# Reshaping a minibinder for a TF-B3 domain

The binder covers a patch of strands and adjoining loops where aliphatic side chains lie among arginines and lysines. This surface belongs to a TF-B3 domain-containing protein from Corchorus capsularis.

Target sequence: MNSLFRKQLSKTDVEKRLAIPTSSLQAFNLNGACSVGFEAEDMLSGRIWQFHCTTRTKGFYSKPVISKGWVQFVKFKQLRVGDRVAFYKLNQHEHEAQLVPYKIEVERKIELLGKLVWAKV

Starting minibinder, 94 residues: NEFSEEEAAEFAAELRRLRLKNGDEYEGAGIKDPKLRQRILDELESYYEKNKRRLEDLKRNGDPDDPEVRRRAQDLEVKMRFAEEIMAALRKRQ

Structure prediction before any mutation:
């Protein structure tokens, strides 16, 4: 299972859409299109979520995002600024056994026994 | 009652190991001292029970449609689930 990216959520990420690194765009197989739908399994619950990865192709610098489906996921999981999201893509051997090639994991920093740790949300 | 810096470092290393995607150890052995392991388990159980009581009180006294009540409940549930996960992992590594 290959890590695509990991980031802490900004205010805009919680309220509007998830900005993603341009380097991760290749993993979403846009094939020249401006947008592609994909499914990701929530690693905590096993629930399958529908997302879209979108980039703009108009004459300005374009930053890729995950937009459609994202705010619904944020609301359902009650995600907050500072929570950490990670996306993963299964390799060929893992994918043969799985219906969904992408996984999403969310973590929240909590204090446990005097230490700050990342807990699954 | 309190953990030394070395004991806290061993616990932190165990937590980091438990976060590995494959479940495999990447830095070394887990907590070797059985007395320290048991102290950590006892503290995790106390932490779990404290948060469970807070969650029960919140559900009894709070408005379930209040977003702040929902947020607090999620915080407690996240803490309880994490403590359960760590306790289960520590018990398996005996």
């Amino acid at each position: 299972m290959n890590s695509l990216f990991r980031k802490q959520l900004s205010k805009t990420d919680v309220e509007k859409r998830l900005a993603i690194p341009t380097s991760s765009l290749q993993a979403f197989n846009l094939n020249g299109a401006c947008s592609v739908g994909f499914e990701a399994e929530d690693m905590l619950s096993g629930r399958i979520w529908q997302f879209h990865c979108t980039t703009r192709t108009k004459g300005f610098y374009s930053k890729p995002v995950i937009s459609k489906g994202w705010v619904q996921f944020v609301k359902f999981k009650q995600l907050r600024v500072g929570d950490r999201v990670a996306f993963y893509k299964l390799n060929q051997h893992e994918h043969e056994a799985q219906l969904v090639p992408y996984k999403i994991e969310v973590e929240r920093k909590i204090e446990l026994l005097g230490k700050l740790v990342w807990a699954k949300v | 009652n309190e953990f030394s810096e070395e004991e806290a470092a061993e616990f932190a290393a165990e937590l980091r190991r438990l976060r590995l995607k494959n479940g495999d150890e990447y830095e070394g052995a887990g907590i070797k001292d059985p007395k320290l392991r048991q102290r950590i388990l006892d503290e995790l159980e106390s932490y779990y029970e404290k948060n469970k009581r807070r969650l029960e009180d919140l559900k009894r006294n709070g408005d379930p449609d209040d977003p702040e009540v929902r947020r607090r409940a999620q915080d407690l549930e996240v803490k309880m689930r994490f403590a359960e996960e760590i306790m289960a992992a520590l018990r398996k590594r005996q």

All structures and binding effects here are computed, not measured. Each design is compared with the working design, the best one so far.

## p.Asp75Ile + p.Arg81Ile

On the binder's third helix, Asp75 forms salt bridges with target Arg80 and Arg108, while Arg81 rests on target Leu44 and hydrogen-bonds to the target's Lys120 backbone. The predicted effect is strongly negative, with no reliable pose. Isoleucine can supply neither polar interaction, which may explain the loss.

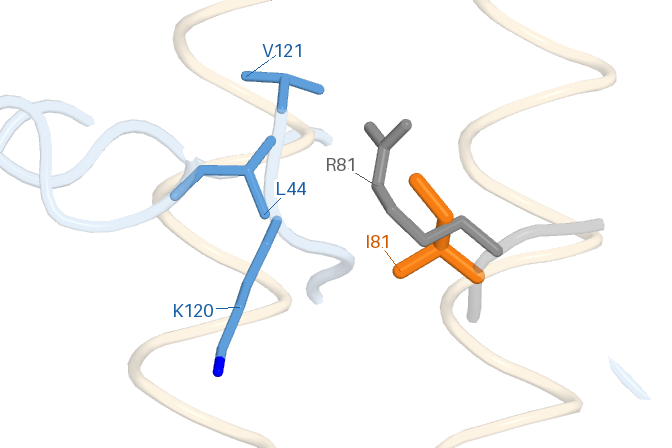
p.Arg81Ile overlaid on the earlier pose near target Leu44 and Lys120, with old side chains gray, new ones orange and target residues blue. Only one of the repeated predictions is pictured each time, with dashes for its possible hydrogen bonds; the text goes by what most predictions agree on, which may be fewer bonds.

## p.Asp75Glu + p.Lys79Arg

Binder Asp75 spans target Arg80 and Arg108; neighboring Lys79 only grazes target Ile110. The pair is predicted to weaken binding. Arg79 stays peripheral, and Glu75 pairs with target Arg80 alone, perhaps because its extra methylene misplaces the charge.

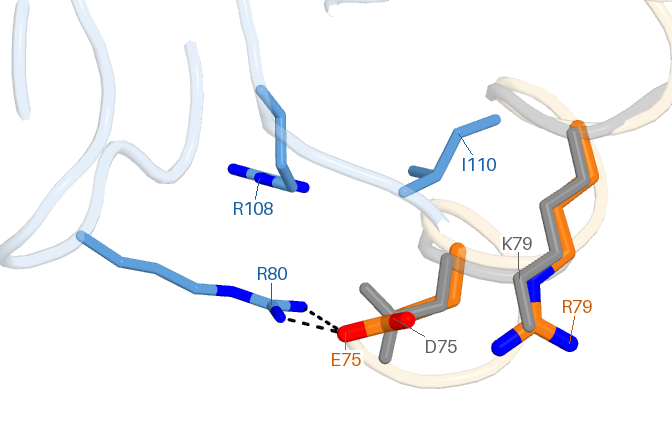
p.Asp75Glu + p.Lys79Arg beside target Arg80, Arg108 and Ile110.

## p.Tyr47Met + p.Arg70Lys + p.Val78Thr + p.Lys79Ser

Tyr47, on the binder's second helix, lies against target Leu112 and hydrogen-bonds to the target's Glu111 backbone. Binder Arg70 brushes target Gln78, while Val78 and Lys79 sit loosely by target Ile110. The result is a predicted loss. Met47 keeps the packing without the hydrogen bond, and polar Thr78 may suit its partly hydrophobic surroundings poorly.

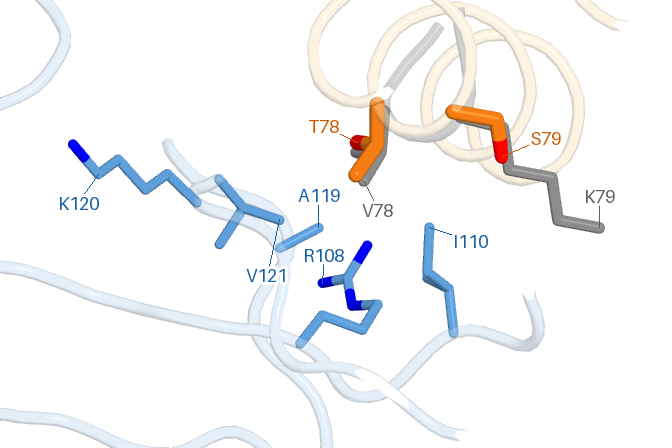
p.Val78Thr + p.Lys79Ser near target Arg108, Ile110 and Val121.

## p.Glu43Ile + p.Val78Gln

Binder Glu43 leans on target Leu113, and Val78 lightly touches target Arg108, Ile110 and the Ala119–Val121 stretch. This design falls far behind in the prediction and finds no convincing placement. A polar amide may fit badly at position 78, though the other swap could contribute.

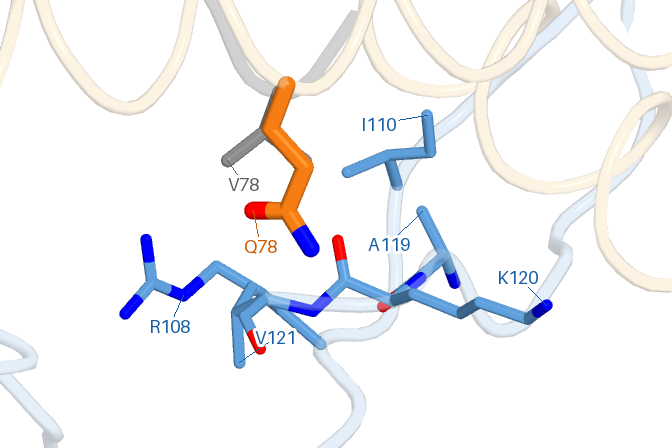
p.Val78Gln overlaid on the earlier pose, among target Arg108, Ile110 and Val121.

## p.Leu15Pro + p.Lys21Arg + p.Arg70Gln + p.Arg71Glu

Binder Leu15 and Arg70 skim target Val117 and Gln78, respectively, and Lys21 has no lasting partner. Binder Arg71 lies against the like-charged target Arg80 and bonds to it through the backbone. The swaps are predicted to destabilize the complex. Glu71 keeps that bond but gains no salt bridge, and the pose shifts. Proline may distort the first helix, offsetting any relief of charge repulsion.

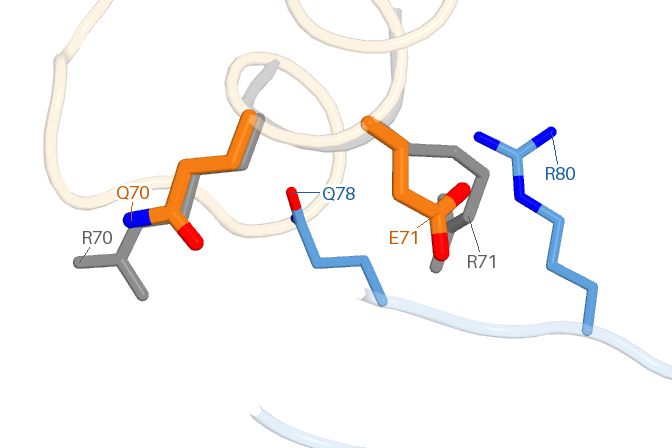
p.Arg71Glu + p.Arg70Gln beside target Gln78 and Arg80.

## p.Phe11His + p.Glu43Arg + p.Val78Phe + p.Phe82Glu

Binder Phe11 and Glu43 meet target Leu113, Val78 sits loosely near target Val121, and Phe82 nestles among target Ile110, Leu112, Val117 and Ala119. A large predicted loss follows, leaving the pose uncertain. Placing a charge in that hydrophobic cluster is one plausible cause among several.

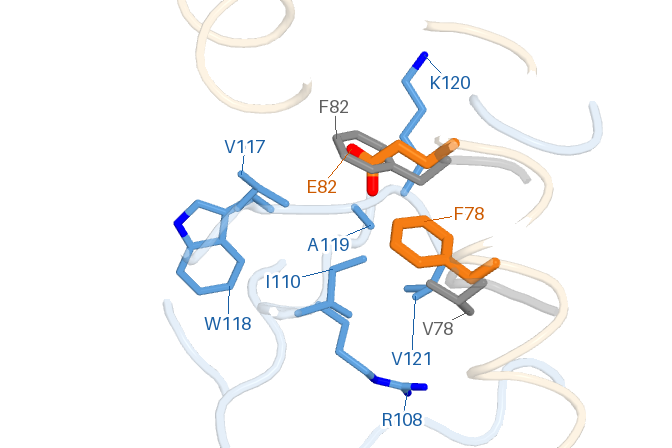
p.Phe82Glu + p.Val78Phe overlaid on the earlier pose, by target Ile110, Val117, Ala119 and Val121.

## p.Leu44Glu + p.Tyr47Leu

Binder Leu44 covers target Leu112 and Leu113, beside Tyr47 and its bond to the target's Glu111 backbone. The pair is predicted to weaken binding severely, and no dependable pose emerges. A carboxylate against these leucines is probably costly, and Leu47 lacks the bonding hydroxyl.

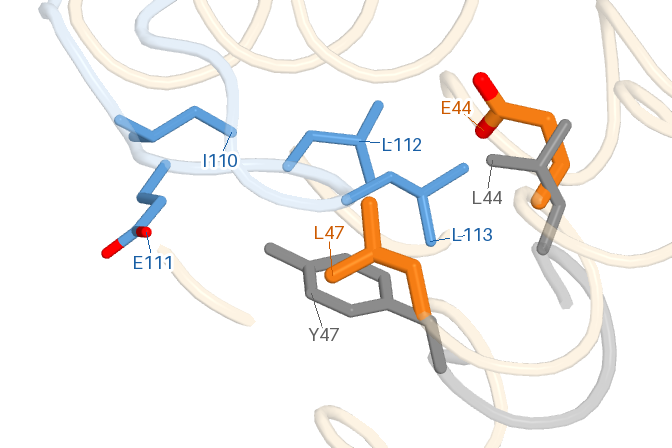
p.Tyr47Leu + p.Leu44Glu overlaid on the earlier pose, facing target Glu111, Leu112 and Leu113.

## p.Val78Ile + p.Lys79Met

Binder Val78 and Lys79 both make only glancing contact around target Ile110. Here the predicted effect is positive, and this becomes the working design. Ile78 packs against target Arg108 and Val121, while Met79 takes over from binder Phe82 against target Ile110. The added nonpolar surface probably fills slack in the interface.

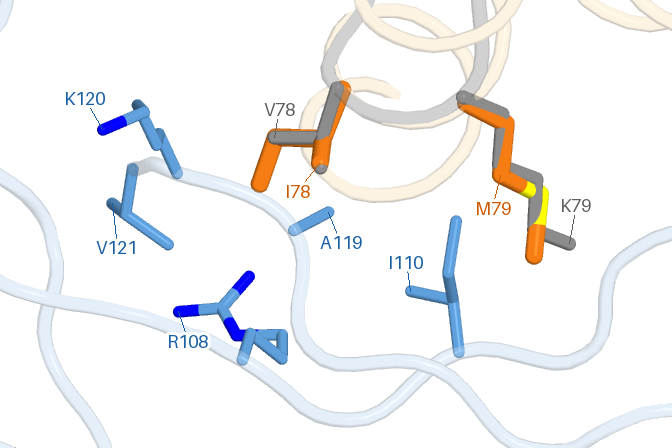
p.Val78Ile + p.Lys79Met among target Arg108, Ile110 and Val121.

## p.Tyr47Ser + p.Phe82Glu

Binder Tyr47 and Phe82 both press on target Leu112, with Phe82 also reaching target Val117 and Ala119. The design comes out behind in the prediction. Ser47 loses the backbone bond and scarcely reaches Leu112, while Glu82 meets target Ile110 and Ala119. Uncovering the target's leucine probably hurts.

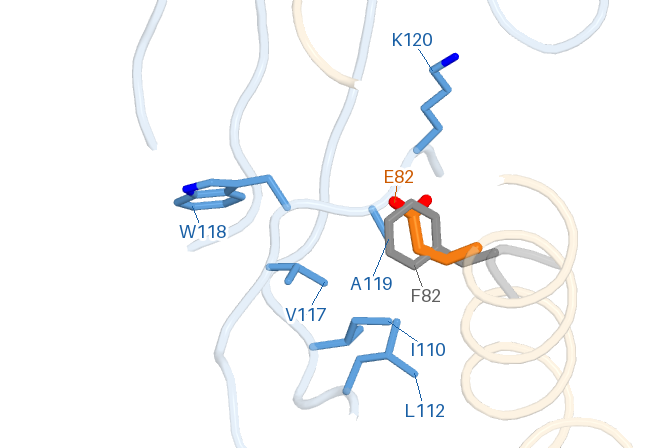
p.Phe82Glu near target Ile110, Leu112, Val117 and Ala119.

## p.Asp75Glu + p.Glu85Arg

Binder Asp75 bridges target Arg80 and Arg108, and Glu85 grazes target Leu44. The predicted loss is large. Glu75 again keeps only Arg80, which loses its hydrogen bonds to binder Arg71 and Gln74. The longer acid seems to disturb this network, and Arg85 adds positive charge near an already basic surface.

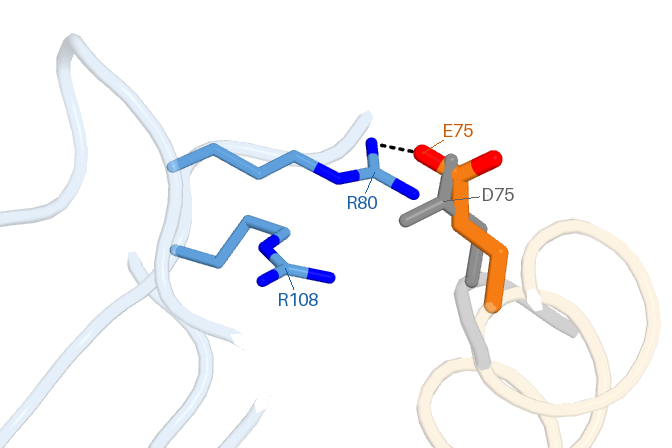
p.Asp75Glu beside target Arg80 and Arg108.

## p.Tyr47Ile + p.Arg71Leu + p.Asp75Gln + p.Phe82Leu

Binder Tyr47 and Phe82 flank target Leu112, while Arg71 and Asp75 engage target Arg80. Predicted binding is essentially unchanged, so the working design stays. Leu82 preserves the hydrophobic contacts, but Ile47 loses the backbone bond and Gln75 the salt bridges. New interactions may compensate, including a salt bridge from binder Glu85 to target Lys120 and a bond from binder Arg19 to the target's Trp118 backbone.

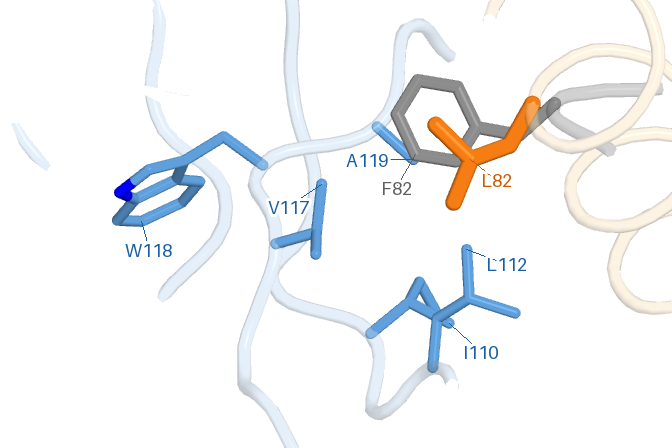
p.Phe82Leu among target Leu112, Val117 and Ala119.

## p.Glu43Gln + p.Ile78Val

Binder Glu43 touches target Leu113, and Ile78 sits against target Arg108 and Val121. The predicted effect is negative. Gln43 keeps its contact, whereas Val78 holds Val121 but no longer packs against Arg108. This suggests that isoleucine's extra carbon matters, though the swap is not tested alone.

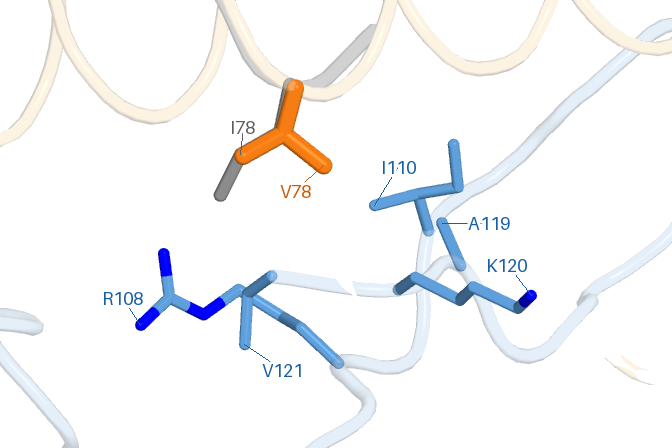
p.Ile78Val near target Arg108 and Val121.

## p.Leu15Ser + p.Asn22Arg + p.Gln74Lys + p.Ile78Arg

Binder Leu15 and Asn22 skim target Val117 and Met43, respectively. Binder Gln74 hydrogen-bonds to target Arg80, Arg108 and the Lys77 backbone, and Ile78 also meets Arg108. These swaps are predicted to destabilize the complex greatly, with no trustworthy pose. Positive charges at 74 and 78 probably repel the target's arginines.

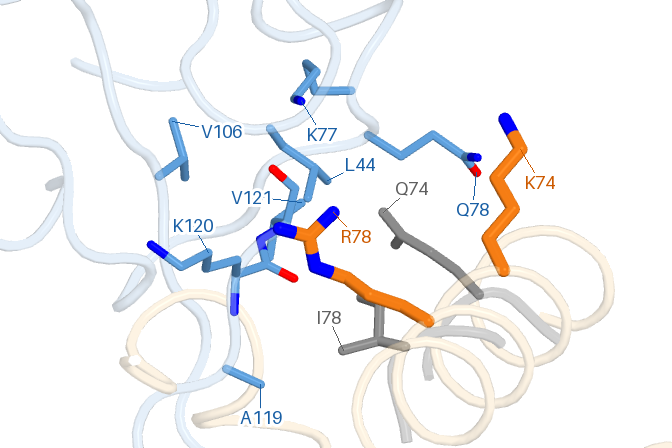
p.Gln74Lys + p.Ile78Arg overlaid on the earlier pose, near target Lys77, Gln78 and Val121.

## p.Ala12Leu + p.Tyr26Glu + p.Ala29Ile + p.Glu45Gln

None of these binder residues, spread over the first two helices and the intervening loop, touches the target consistently. The set yields a predicted gain and is carried forward. Only Leu12 makes a new contact, with target Lys115, probably along its aliphatic stem. Binder Tyr47 also picks up target Leu113, though Phe11 and Leu44 shed some packing. The remote swaps may contribute indirectly.

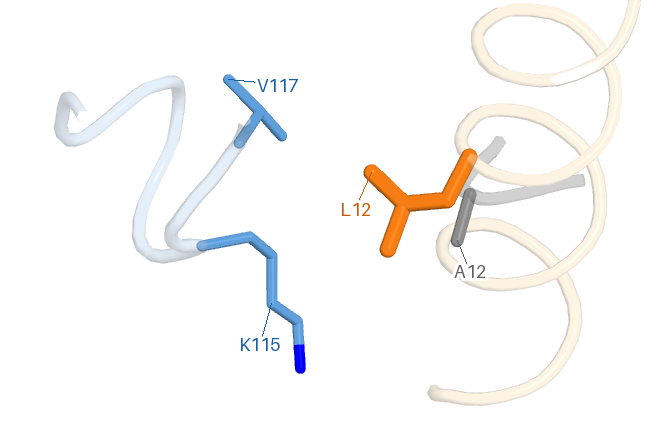
p.Ala12Leu beside target Lys115 and Val117.

## p.Leu44Ile + p.Tyr47Met + p.Ile78Phe + p.Phe82Pro

Binder Leu44 and Tyr47 cover target Leu113, Ile78 meets target Arg108 and Val121, and Phe82 lies over target Leu112 and Val117. The predicted effect is sharply negative. Phe78 adds target Ile110, but Pro82 abandons Leu112 and Val117, Ile44 loosens, and Met47 loses the backbone bond. Proline may bend the third helix, since binder Arg71 and Gln74 also lose contacts.

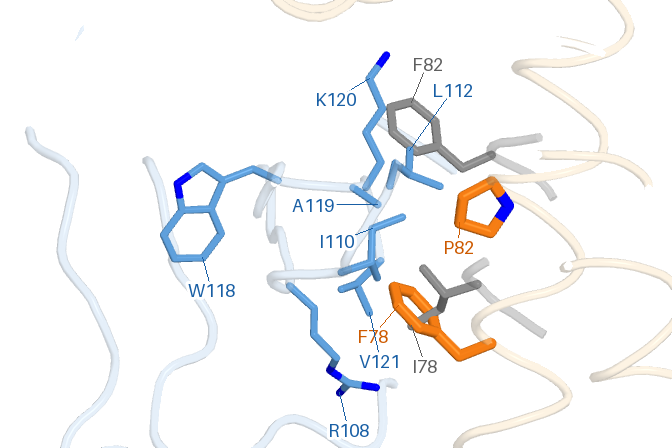
p.Ile78Phe + p.Phe82Pro near target Arg108, Ile110, Leu112 and Ala119.

## p.Ala8Thr + p.Arg19Asp + p.Asn22Arg + p.Glu43Ala

Binder Ala8 grazes target Lys115, and Glu43 rests on target Leu113. In the binder's loop, Arg19 pairs with target Glu107 and Asn22 brushes target Met43 and Lys120. The combination is predicted to strengthen binding and becomes the working design. Both loop positions disengage, but Thr8 packs against Lys115, Ala43 keeps Leu113, and binder Phe11 and Ile86 settle onto target Leu112. Better packing apparently outweighs the lost salt bridge.

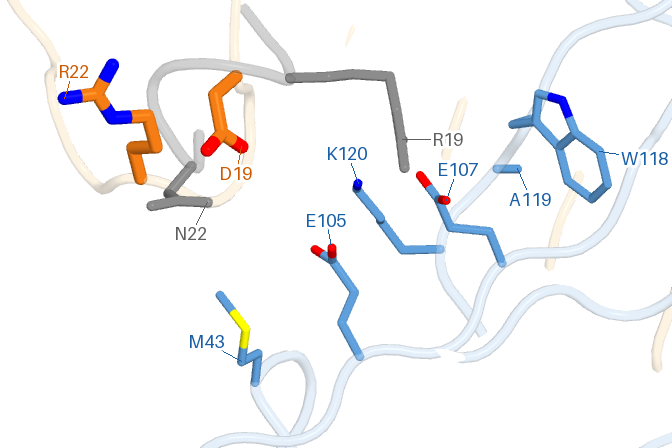
p.Arg19Asp + p.Asn22Arg near target Met43, Glu107 and Lys120.

## p.Phe3Leu + p.Leu18Tyr

Neither binder loop residue has a regular target partner. The predicted effect is neutral, and the swaps are not kept. Leu3 just reaches target Leu113, and Tyr18 stays clear. Binder Glu5 pairs with target Lys115 and Phe11 regains Leu113; why these additions bring no gain is unclear.

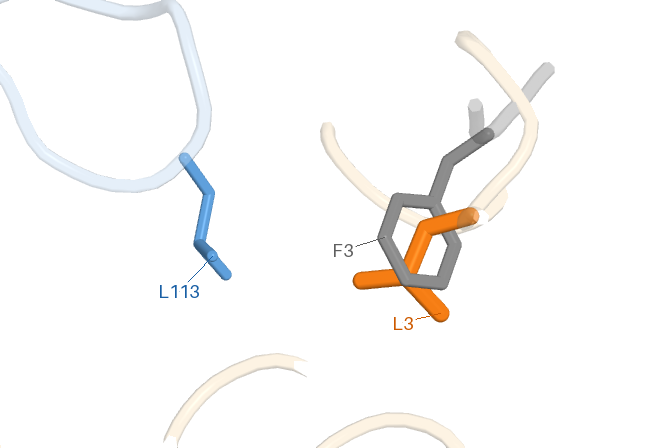
p.Phe3Leu beside target Leu113.

## p.Thr8Asp + p.Tyr47His + p.Arg70Asn + p.Gln74His

Binder Thr8 meets target Lys115, Tyr47 bonds to the target's Glu111 backbone, Arg70 skims target Gln78, and Gln74 bonds to target Lys77, Arg80 and Arg108. The design comes out far behind in the prediction. Asp8 gains a salt bridge to Lys115, but Asn70 disengages and both histidines lose their predecessors' hydrogen bonds, probably the greater cost.

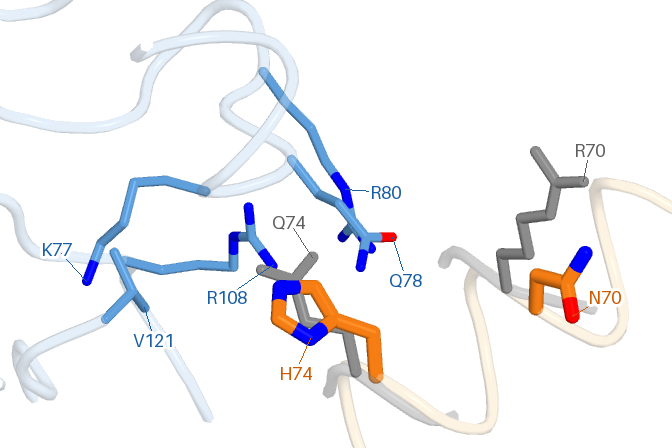
p.Gln74His + p.Arg70Asn near target Lys77, Gln78, Arg80 and Arg108.

## The final design

The best design overall combines p.Val78Ile + p.Lys79Met, then p.Ala12Leu + p.Tyr26Glu + p.Ala29Ile + p.Glu45Gln, then p.Ala8Thr + p.Arg19Asp + p.Asn22Arg + p.Glu43Ala. It is predicted to bind far better than the starting design, with a confidently modelled interface.

Final sequence: NEFSEEETAEFLAELRRLDLKRGDEEEGIGIKDPKLRQRILDALQSYYEKNKRRLEDLKRNGDPDDPEVRRRAQDLEIMMRFAEEIMAALRKRQ

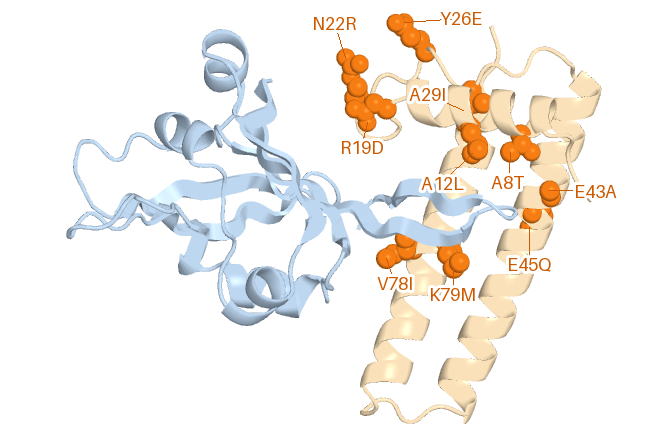
The whole final complex, with the target pale blue, the binder pale orange and side chains that differ from the start as orange spheres.

## What this target wants

The predictions favor hydrophobic cover over the target's Ile110, Leu112, Leu113 and Val117. Binder Phe11, Leu44, Tyr47, Met79, Phe82 and Ile86 provide it, with small Ala43 sufficient beside Leu113 and leucine apparently tolerated at 82. Isoleucine is the favored fit at binder position 78, against target Arg108 and Val121, while binder Thr8 and Leu12 extend the packing to target Lys115.

Around target Arg80 and Arg108, the predictions favor a short acid at binder position 75 and glutamine at 74. Binder Tyr47 and Arg81 add hydrogen bonds to the target's backbone. The interactions of Asp75 and Tyr47 can be traded away, but the one design that does so without a predicted loss gains other contacts.

Because the swaps come in groups, individual blame remains tentative. The predictions disfavor designs with acids at binder positions 44 or 82, glutamate at 75, positive charge at 74 or 78, polar or bulky aromatic side chains at 78, or proline within a helix.